Engineer: A phenylalanine sits on a helix at the site of interest on this target, a colicin E3-like ribonuclease domain-containing protein from Bacillota.

The target sequence is: MEKSERNWREVPFKDYPVVEFLALHRTNHRWKKEWIHTDKKKRRYYHKDPLHGEVEVYDKNGYHIGVLTPQGDHHPTKGKVEGRTINI

The starting 64-residue minibinder is: GLSLEERIEAQLRAMRRAGMSIREIMRAFRESGLPRVVYLLRQKNPKIARMMEEVVEEALREAQ

The predicted pose of the binder on its target:
Amino acid sequence: MEKSERNWREVPFKDYPVVEFLALHRTNHRWKKEWIHTDKKKRRYYHKDPLHGEVEVYDKNGYHIGVLTPQGDHHPTKGKVEGRTINI
Amino acid sequence: GLSLEERIEAQLRAMRRAGMSIREIMRAFRESGLPRVVYLLRQKNPKIARMMEEVVEEALREAQ
Repeated sequence: MEKSERNWREVPFKDYPVVEFLALHRTNHRWKKEWIHTDKKKRRYYHKDPLHGEVEVYDKNGYHIGVLTPQGDHHPTKGKVEGRTINI
Repeated sequence: GLSLEERIEAQLRAMRRAGMSIREIMRAFRESGLPRVVYLLRQKNPKIARMMEEVVEEALREAQ
């Protein structure tokens, strides 16, 4: 319950629990002004959605595959968006 | 006494012995406010790292 009370739009992505939990590191790529992060094996790519304070997730080829909460949990209402991509 | 790492590993084994799923175990660690500790254990313990990947995969699978 306390997790929903924080204003995640104002929290830097590096401070999202999911980043530490999954050991994500910043890449040299960005989506708009948001740094794209990845795991050690580059299985997936992640960036903050600054409008909603959520995590956009992409597969290793840069295709969108879902949305996570800042904690890395299942997002209750949002999912994969067909055709959404990032450059990596 | 036991280091924090040893206590976390012992707790993990106890939860597994009690029949908790990997997802339930990793959620408990995440909700306890110890993501940095889990990160450190992931660097040293491939089994914990794999369990964390499974949690992410399940979270994304349910979103589809």

Analyst: Every structure and binding effect here is computed rather than measured. The starting design has no reliable placement on the target.

Engineer: How would the binder substitutions Q43I and E62D change the interaction?

Analyst: They likely wouldn't change predicted binding. With these changes in helices 3 and 4, the binder still finds no settled position, so there are no contacts to compare. The start remains the working design.

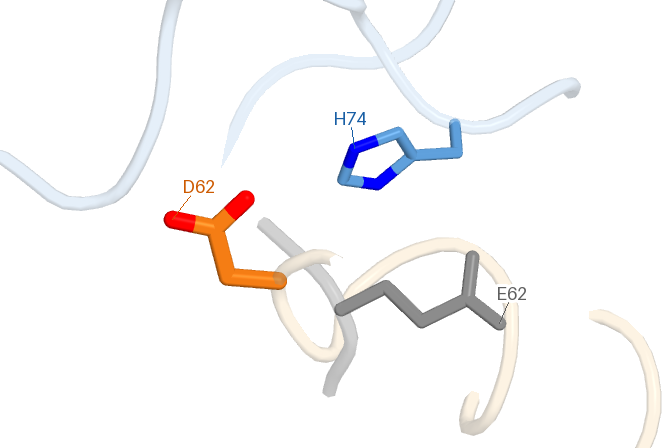
E62D beside target His74, with the old side chain gray, the new one orange and the target blue. Throughout, dashed lines are the polar contacts of just the one model drawn; only those that persist from model to model count as bonds in the text.

Engineer: Is the variant with P35N and E57L going to bind worse?

Analyst: No, it is predicted to bind better, and both are kept. The binder now has a defined position, with Leu57 in helix 4 against target Arg44, plausibly along the arginine's hydrocarbon stem. Asn35 in helix 3 makes no lasting contact, but neither substitution can be credited alone.

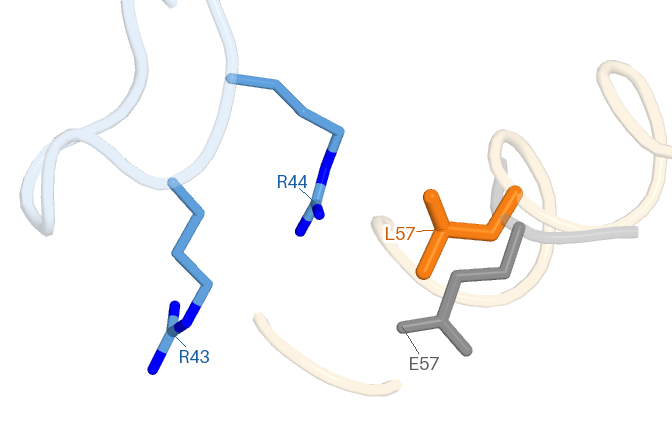
E57L with target Arg43 and Arg44.

Engineer: Tell me what R23K with V56W does to affinity.

Analyst: It lowers predicted affinity sharply. In the working design, Arg23 in helix 2 touches target Gln71, and Val56 in helix 4 fits against target Phe21 and Leu22. The variant has no reliable placement, possibly because tryptophan overfills the valine's space.

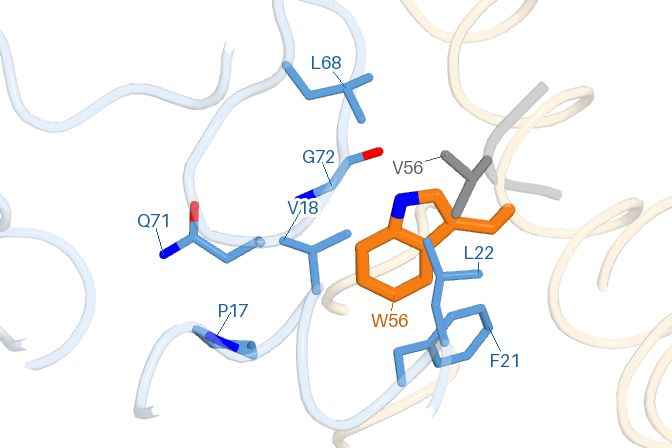
V56W overlaid on the earlier pose, near target Phe21, Leu22 and Leu68.

Engineer: Following M26R and V56K, how does the binder compare with the working design?

Analyst: It is predicted to bind far worse. Binder Met26, in helix 2, and Val56 both rest against target Phe21, and the variant loses its defined position. Burying lysine's charge could be costly, though this trial doesn't separate the substitutions.

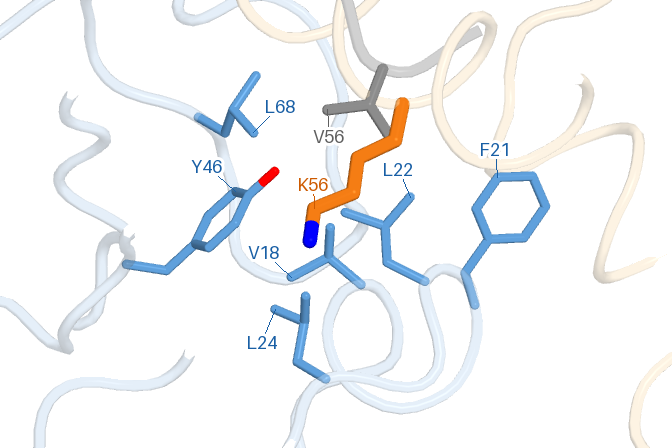
V56K overlaid on the earlier pose, near target Phe21, Leu22 and Leu68.

Engineer: How would N35L change the interaction?

Analyst: It is expected to strengthen it, and is carried forward. Neither side chain holds a target contact, so the effect looks indirect, perhaps because leucine suits helix 3 better. Binder Tyr39 gains contact with target Phe21, while binder Arg42 and Val55 stop packing against that ring.

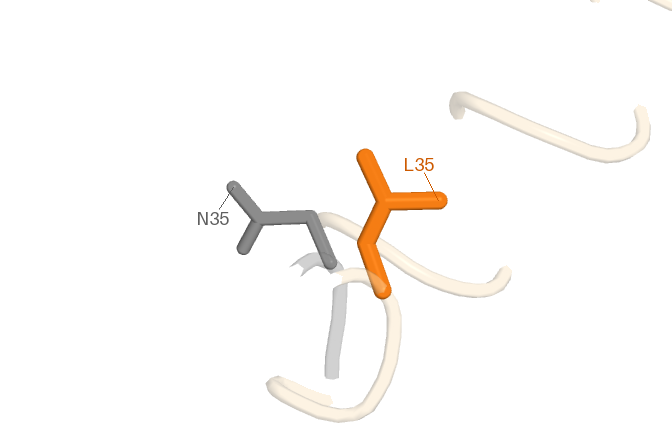
N35L, with no target residue close enough to draw.

Engineer: Is the M52W variant going to bind worse?

Analyst: Yes, far worse in the prediction. Met52 in binder helix 4 lies against target Phe21, and with tryptophan no clear binding arrangement remains. A flexible chain may fit where a bulky, rigid ring cannot.

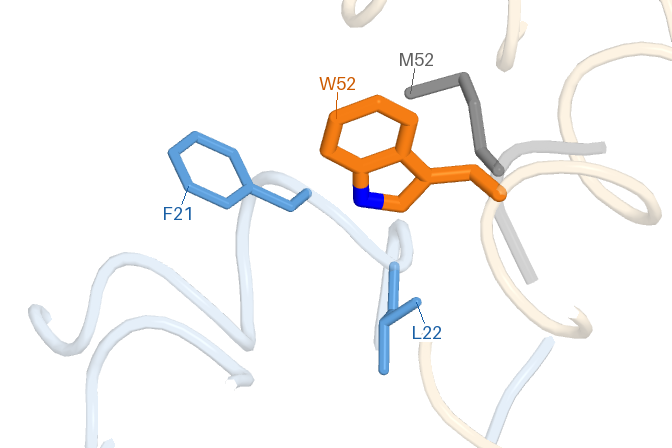
M52W with target Phe21 and Leu22.

Engineer: Tell me what S21H with Y39R does to affinity.

Analyst: It greatly lowers computed affinity. Binder Ser21, in a loop, only grazes target Asp73, whereas Tyr39 in helix 3 leans on target Glu20 and Phe21. The variant's placement is uncertain, and losing that aromatic packing is a plausible cause.

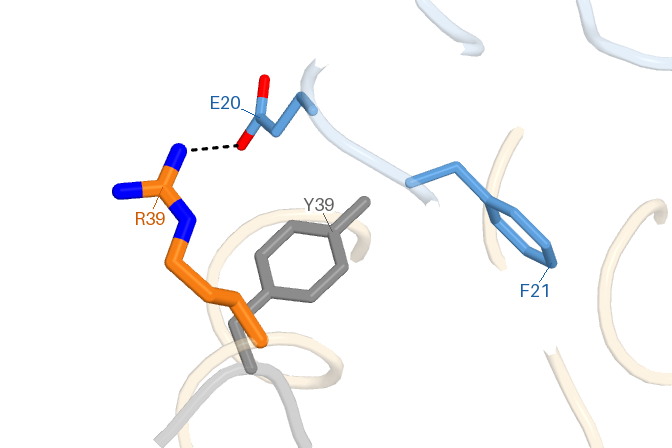
Y39R with target Glu20 and Phe21.

Engineer: Following R42F and E62Y, how does binding compare?

Analyst: It is modelled as worse. Arg42 in binder helix 3 hydrogen-bonds to the backbone of target Glu20 and Phe21; phenylalanine cannot, and only brushes target Phe21 and Ala23. Tyr62 gives up Glu62's packing and backbone hydrogen bond with target His74. Either loss could matter.

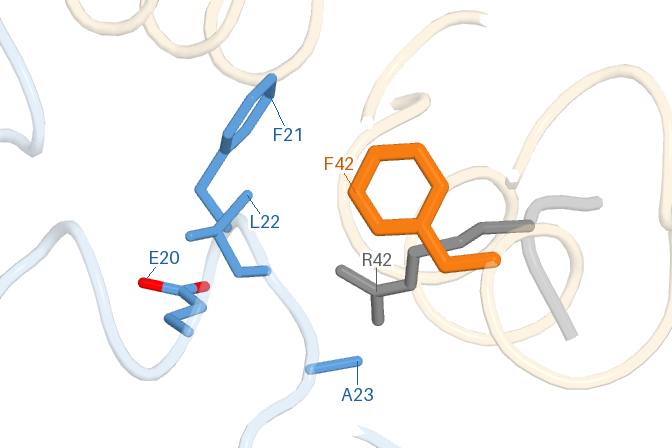
R42F with target Glu20, Phe21 and Ala23.

Engineer: How would M52F change the interaction?

Analyst: It would weaken predicted binding greatly. Methionine's contact with target Phe21 gives way to an unsettled complex, which suggests that even a ring smaller than tryptophan's fits poorly.

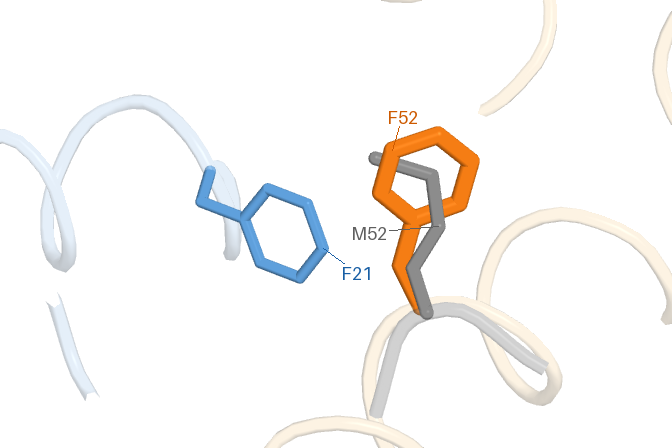
M52F with target Phe21.

Engineer: Is the M52Y variant going to bind worse?

Analyst: Yes, it is predicted to be far worse. The binder again loses its defined position. Tyrosine is no better a replacement beside target Phe21, so shape or flexibility seems to matter more than pairing aromatic rings.

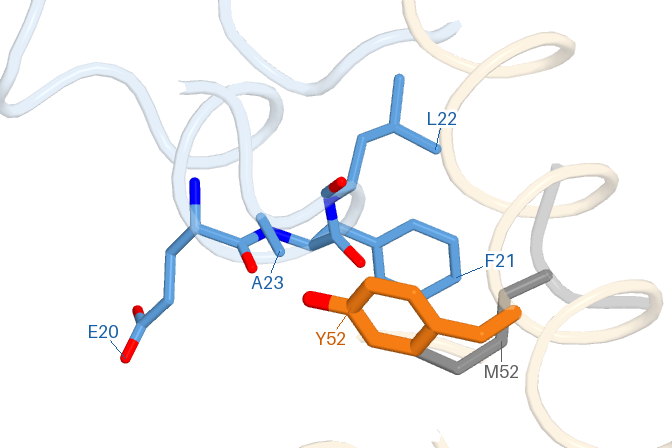
M52Y overlaid on the earlier pose, near target Glu20, Phe21 and Leu22.

Engineer: Tell me what M52K with E62Y does to affinity.

Analyst: It lowers expected affinity steeply. The original residues touch target Phe21 and His74 respectively, and the variant has no dependable placement. Lysine is flexible like methionine, but its charge may be unwelcome there. Tyr62 may also contribute.

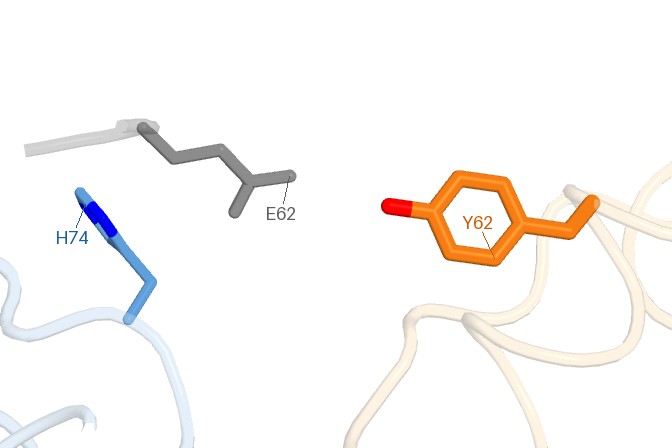
E62Y overlaid on the earlier pose, beside target His74.

Engineer: Following Y39P and L60G, how does the binder compare?

Analyst: Its predicted binding is far worse. Binder Tyr39 covers target Glu20 and Phe21, and Leu60 in helix 4 nestles against target Val57, Gly66 and Leu68. No settled complex remains. Proline and glycine remove packing surface, and both can destabilize helices.

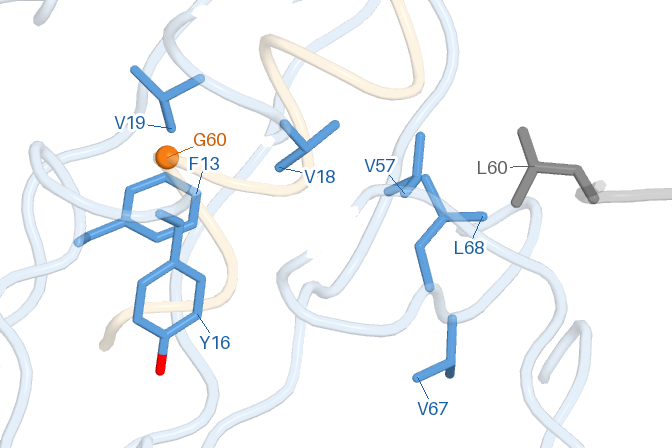
L60G overlaid on the earlier pose, near target Val57, Val67 and Leu68.

Engineer: How would A63N change the interaction?

Analyst: It would strengthen predicted binding greatly, and it joins the working design. Ala63 in helix 4 offers just a backbone hydrogen bond to target His74. Asparagine rests on target His75 and hydrogen-bonds to the backbone of His75 and Lys78, so its amide probably anchors this end of the helix.

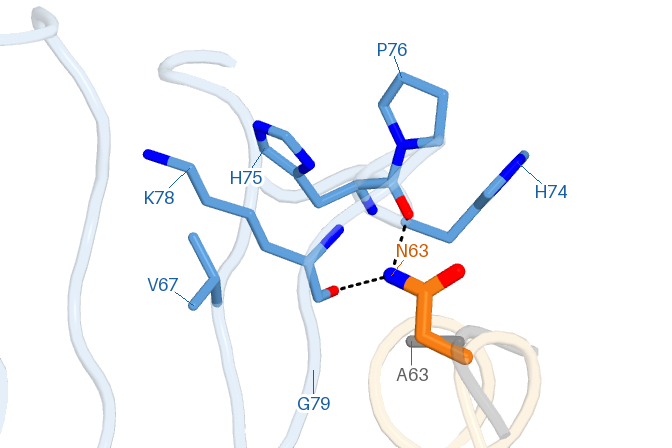
A63N with target His74, His75 and Lys78.

Engineer: Is the variant with M52F and L57E going to bind worse?

Analyst: Yes, the prediction is worse. This time the binder stays in place, perhaps helped by its Asn63, and Phe52 touches target Phe21 as methionine does. Glu57 trades leucine's packing for a salt bridge with target Arg44. Those contacts don't explain the decline, but the earlier M52F trial points to the ring.

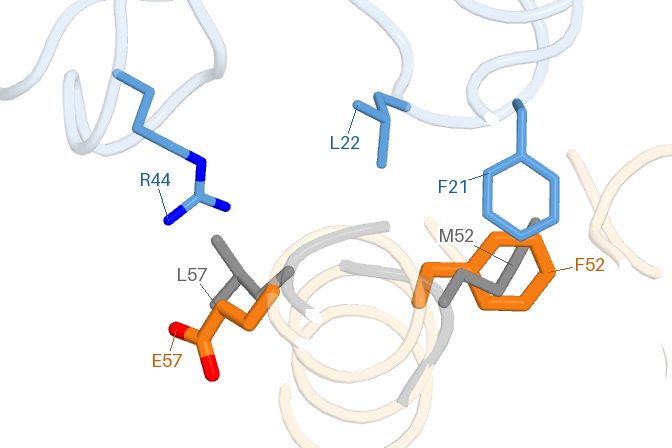
M52F and L57E with target Phe21, Leu22 and Arg44.

Engineer: Tell me what M26R with L57D does to affinity.

Analyst: It raises predicted affinity, and both are kept. Where Leu57 packs against target Arg44, Asp57 forms salt bridges with target Arg43 and Arg44, a plausible source of the gain. Binder Arg26 keeps methionine's contacts with target Pro17 and Phe21 but loses Gln71. That arginine is accepted here suggests V56K is the problem in their earlier pairing, although the backgrounds differ.

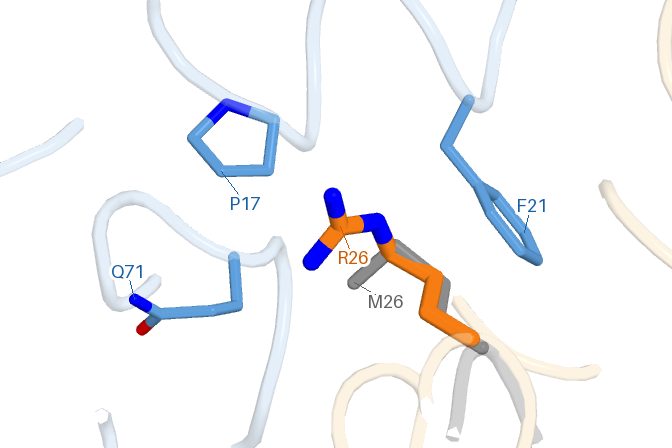
M26R with target Pro17, Phe21 and Gln71.

Engineer: Following L60E, how does the binder compare with the working design?

Analyst: It is predicted to bind far worse. Leu60 sits against target Arg44, Val57, Gly66 and Leu68, and glutamate leaves no reliable placement. Despite the nearby arginine, this patch appears too nonpolar to bury a carboxylate.

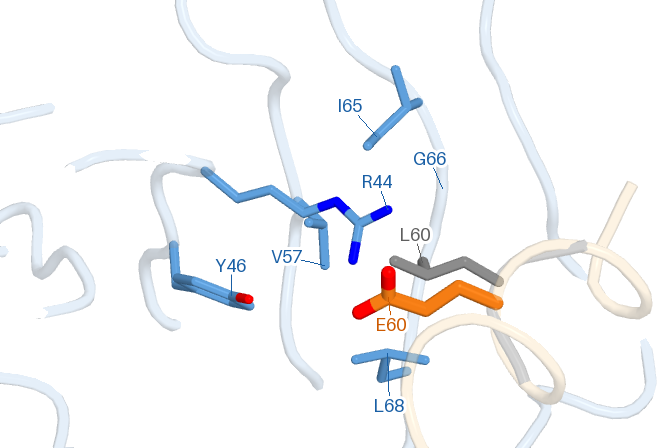
L60E overlaid on the earlier pose, near target Arg44, Val57 and Leu68.

Engineer: How would I22R and Q64R change the interaction?

Analyst: They would weaken computed binding severely. Ile22 in binder helix 2 packs against target Phe21, Gln71 and Gly72 and makes a backbone hydrogen bond to Asp73. The binder's terminal Gln64 bonds to the backbone of target Ile65. The variant finds no clear position, perhaps because a long, charged arginine cannot fit isoleucine's space.

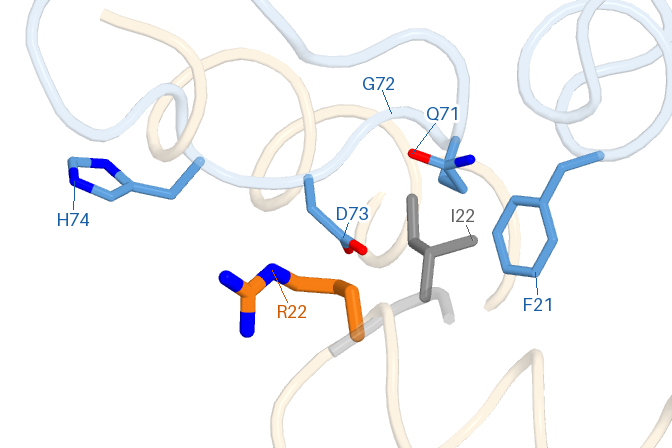
I22R overlaid on the earlier pose, near target Phe21, Gln71, Gly72 and Asp73.

Engineer: Is the variant with R23I and R42I going to bind worse?

Analyst: Yes, far worse by prediction. Ile23 touches target Asp73 and Ile42 touches target Phe21, but the backbone hydrogen bonds from binder positions 22 and 23 to Asp73 disappear. So do Arg42's bonds to the target backbone. Nonpolar contact apparently doesn't make up for them.

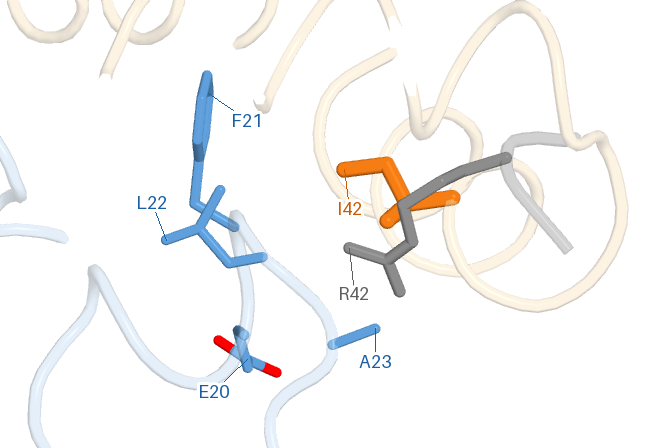
R42I with target Glu20, Phe21 and Ala23.

Engineer: Which design ranks best overall?

Analyst: The one carrying M26R, P35L, E57D and A63N relative to the start. It has a confidently modelled interface and far better predicted binding.

Its sequence is: GLSLEERIEAQLRAMRRAGMSIREIRRAFRESGLLRVVYLLRQKNPKIARMMEEVVDEALRENQ

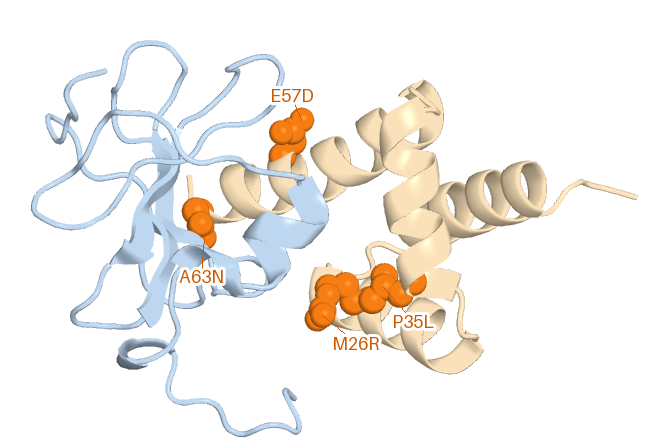
The final complex, with the target pale blue, the binder pale orange and side chains that differ from the start as orange spheres.

Engineer: What does this target want from a binder?

Analyst: The predictions favor surrounding target Phe21 with binder Ile22, Tyr39, a flexible Met52 and a compact Val56, plus arginine or methionine at 26. They favor a nonpolar Leu60 against the target's strands and a helix-friendly Leu35 away from the interface. Around that core, binder Arg42 and Asn63 hydrogen-bond to the target backbone, while acidic Asp57 meets target Arg43 and Arg44.

They disfavor aromatic rings at binder position 52 and glutamate at 60. Less certainly, since the evidence comes from paired substitutions, they disfavor charge at 22, 39, 52 or 56, extra bulk at 56, helix breakers at the interface, and nonpolar replacements for Arg42.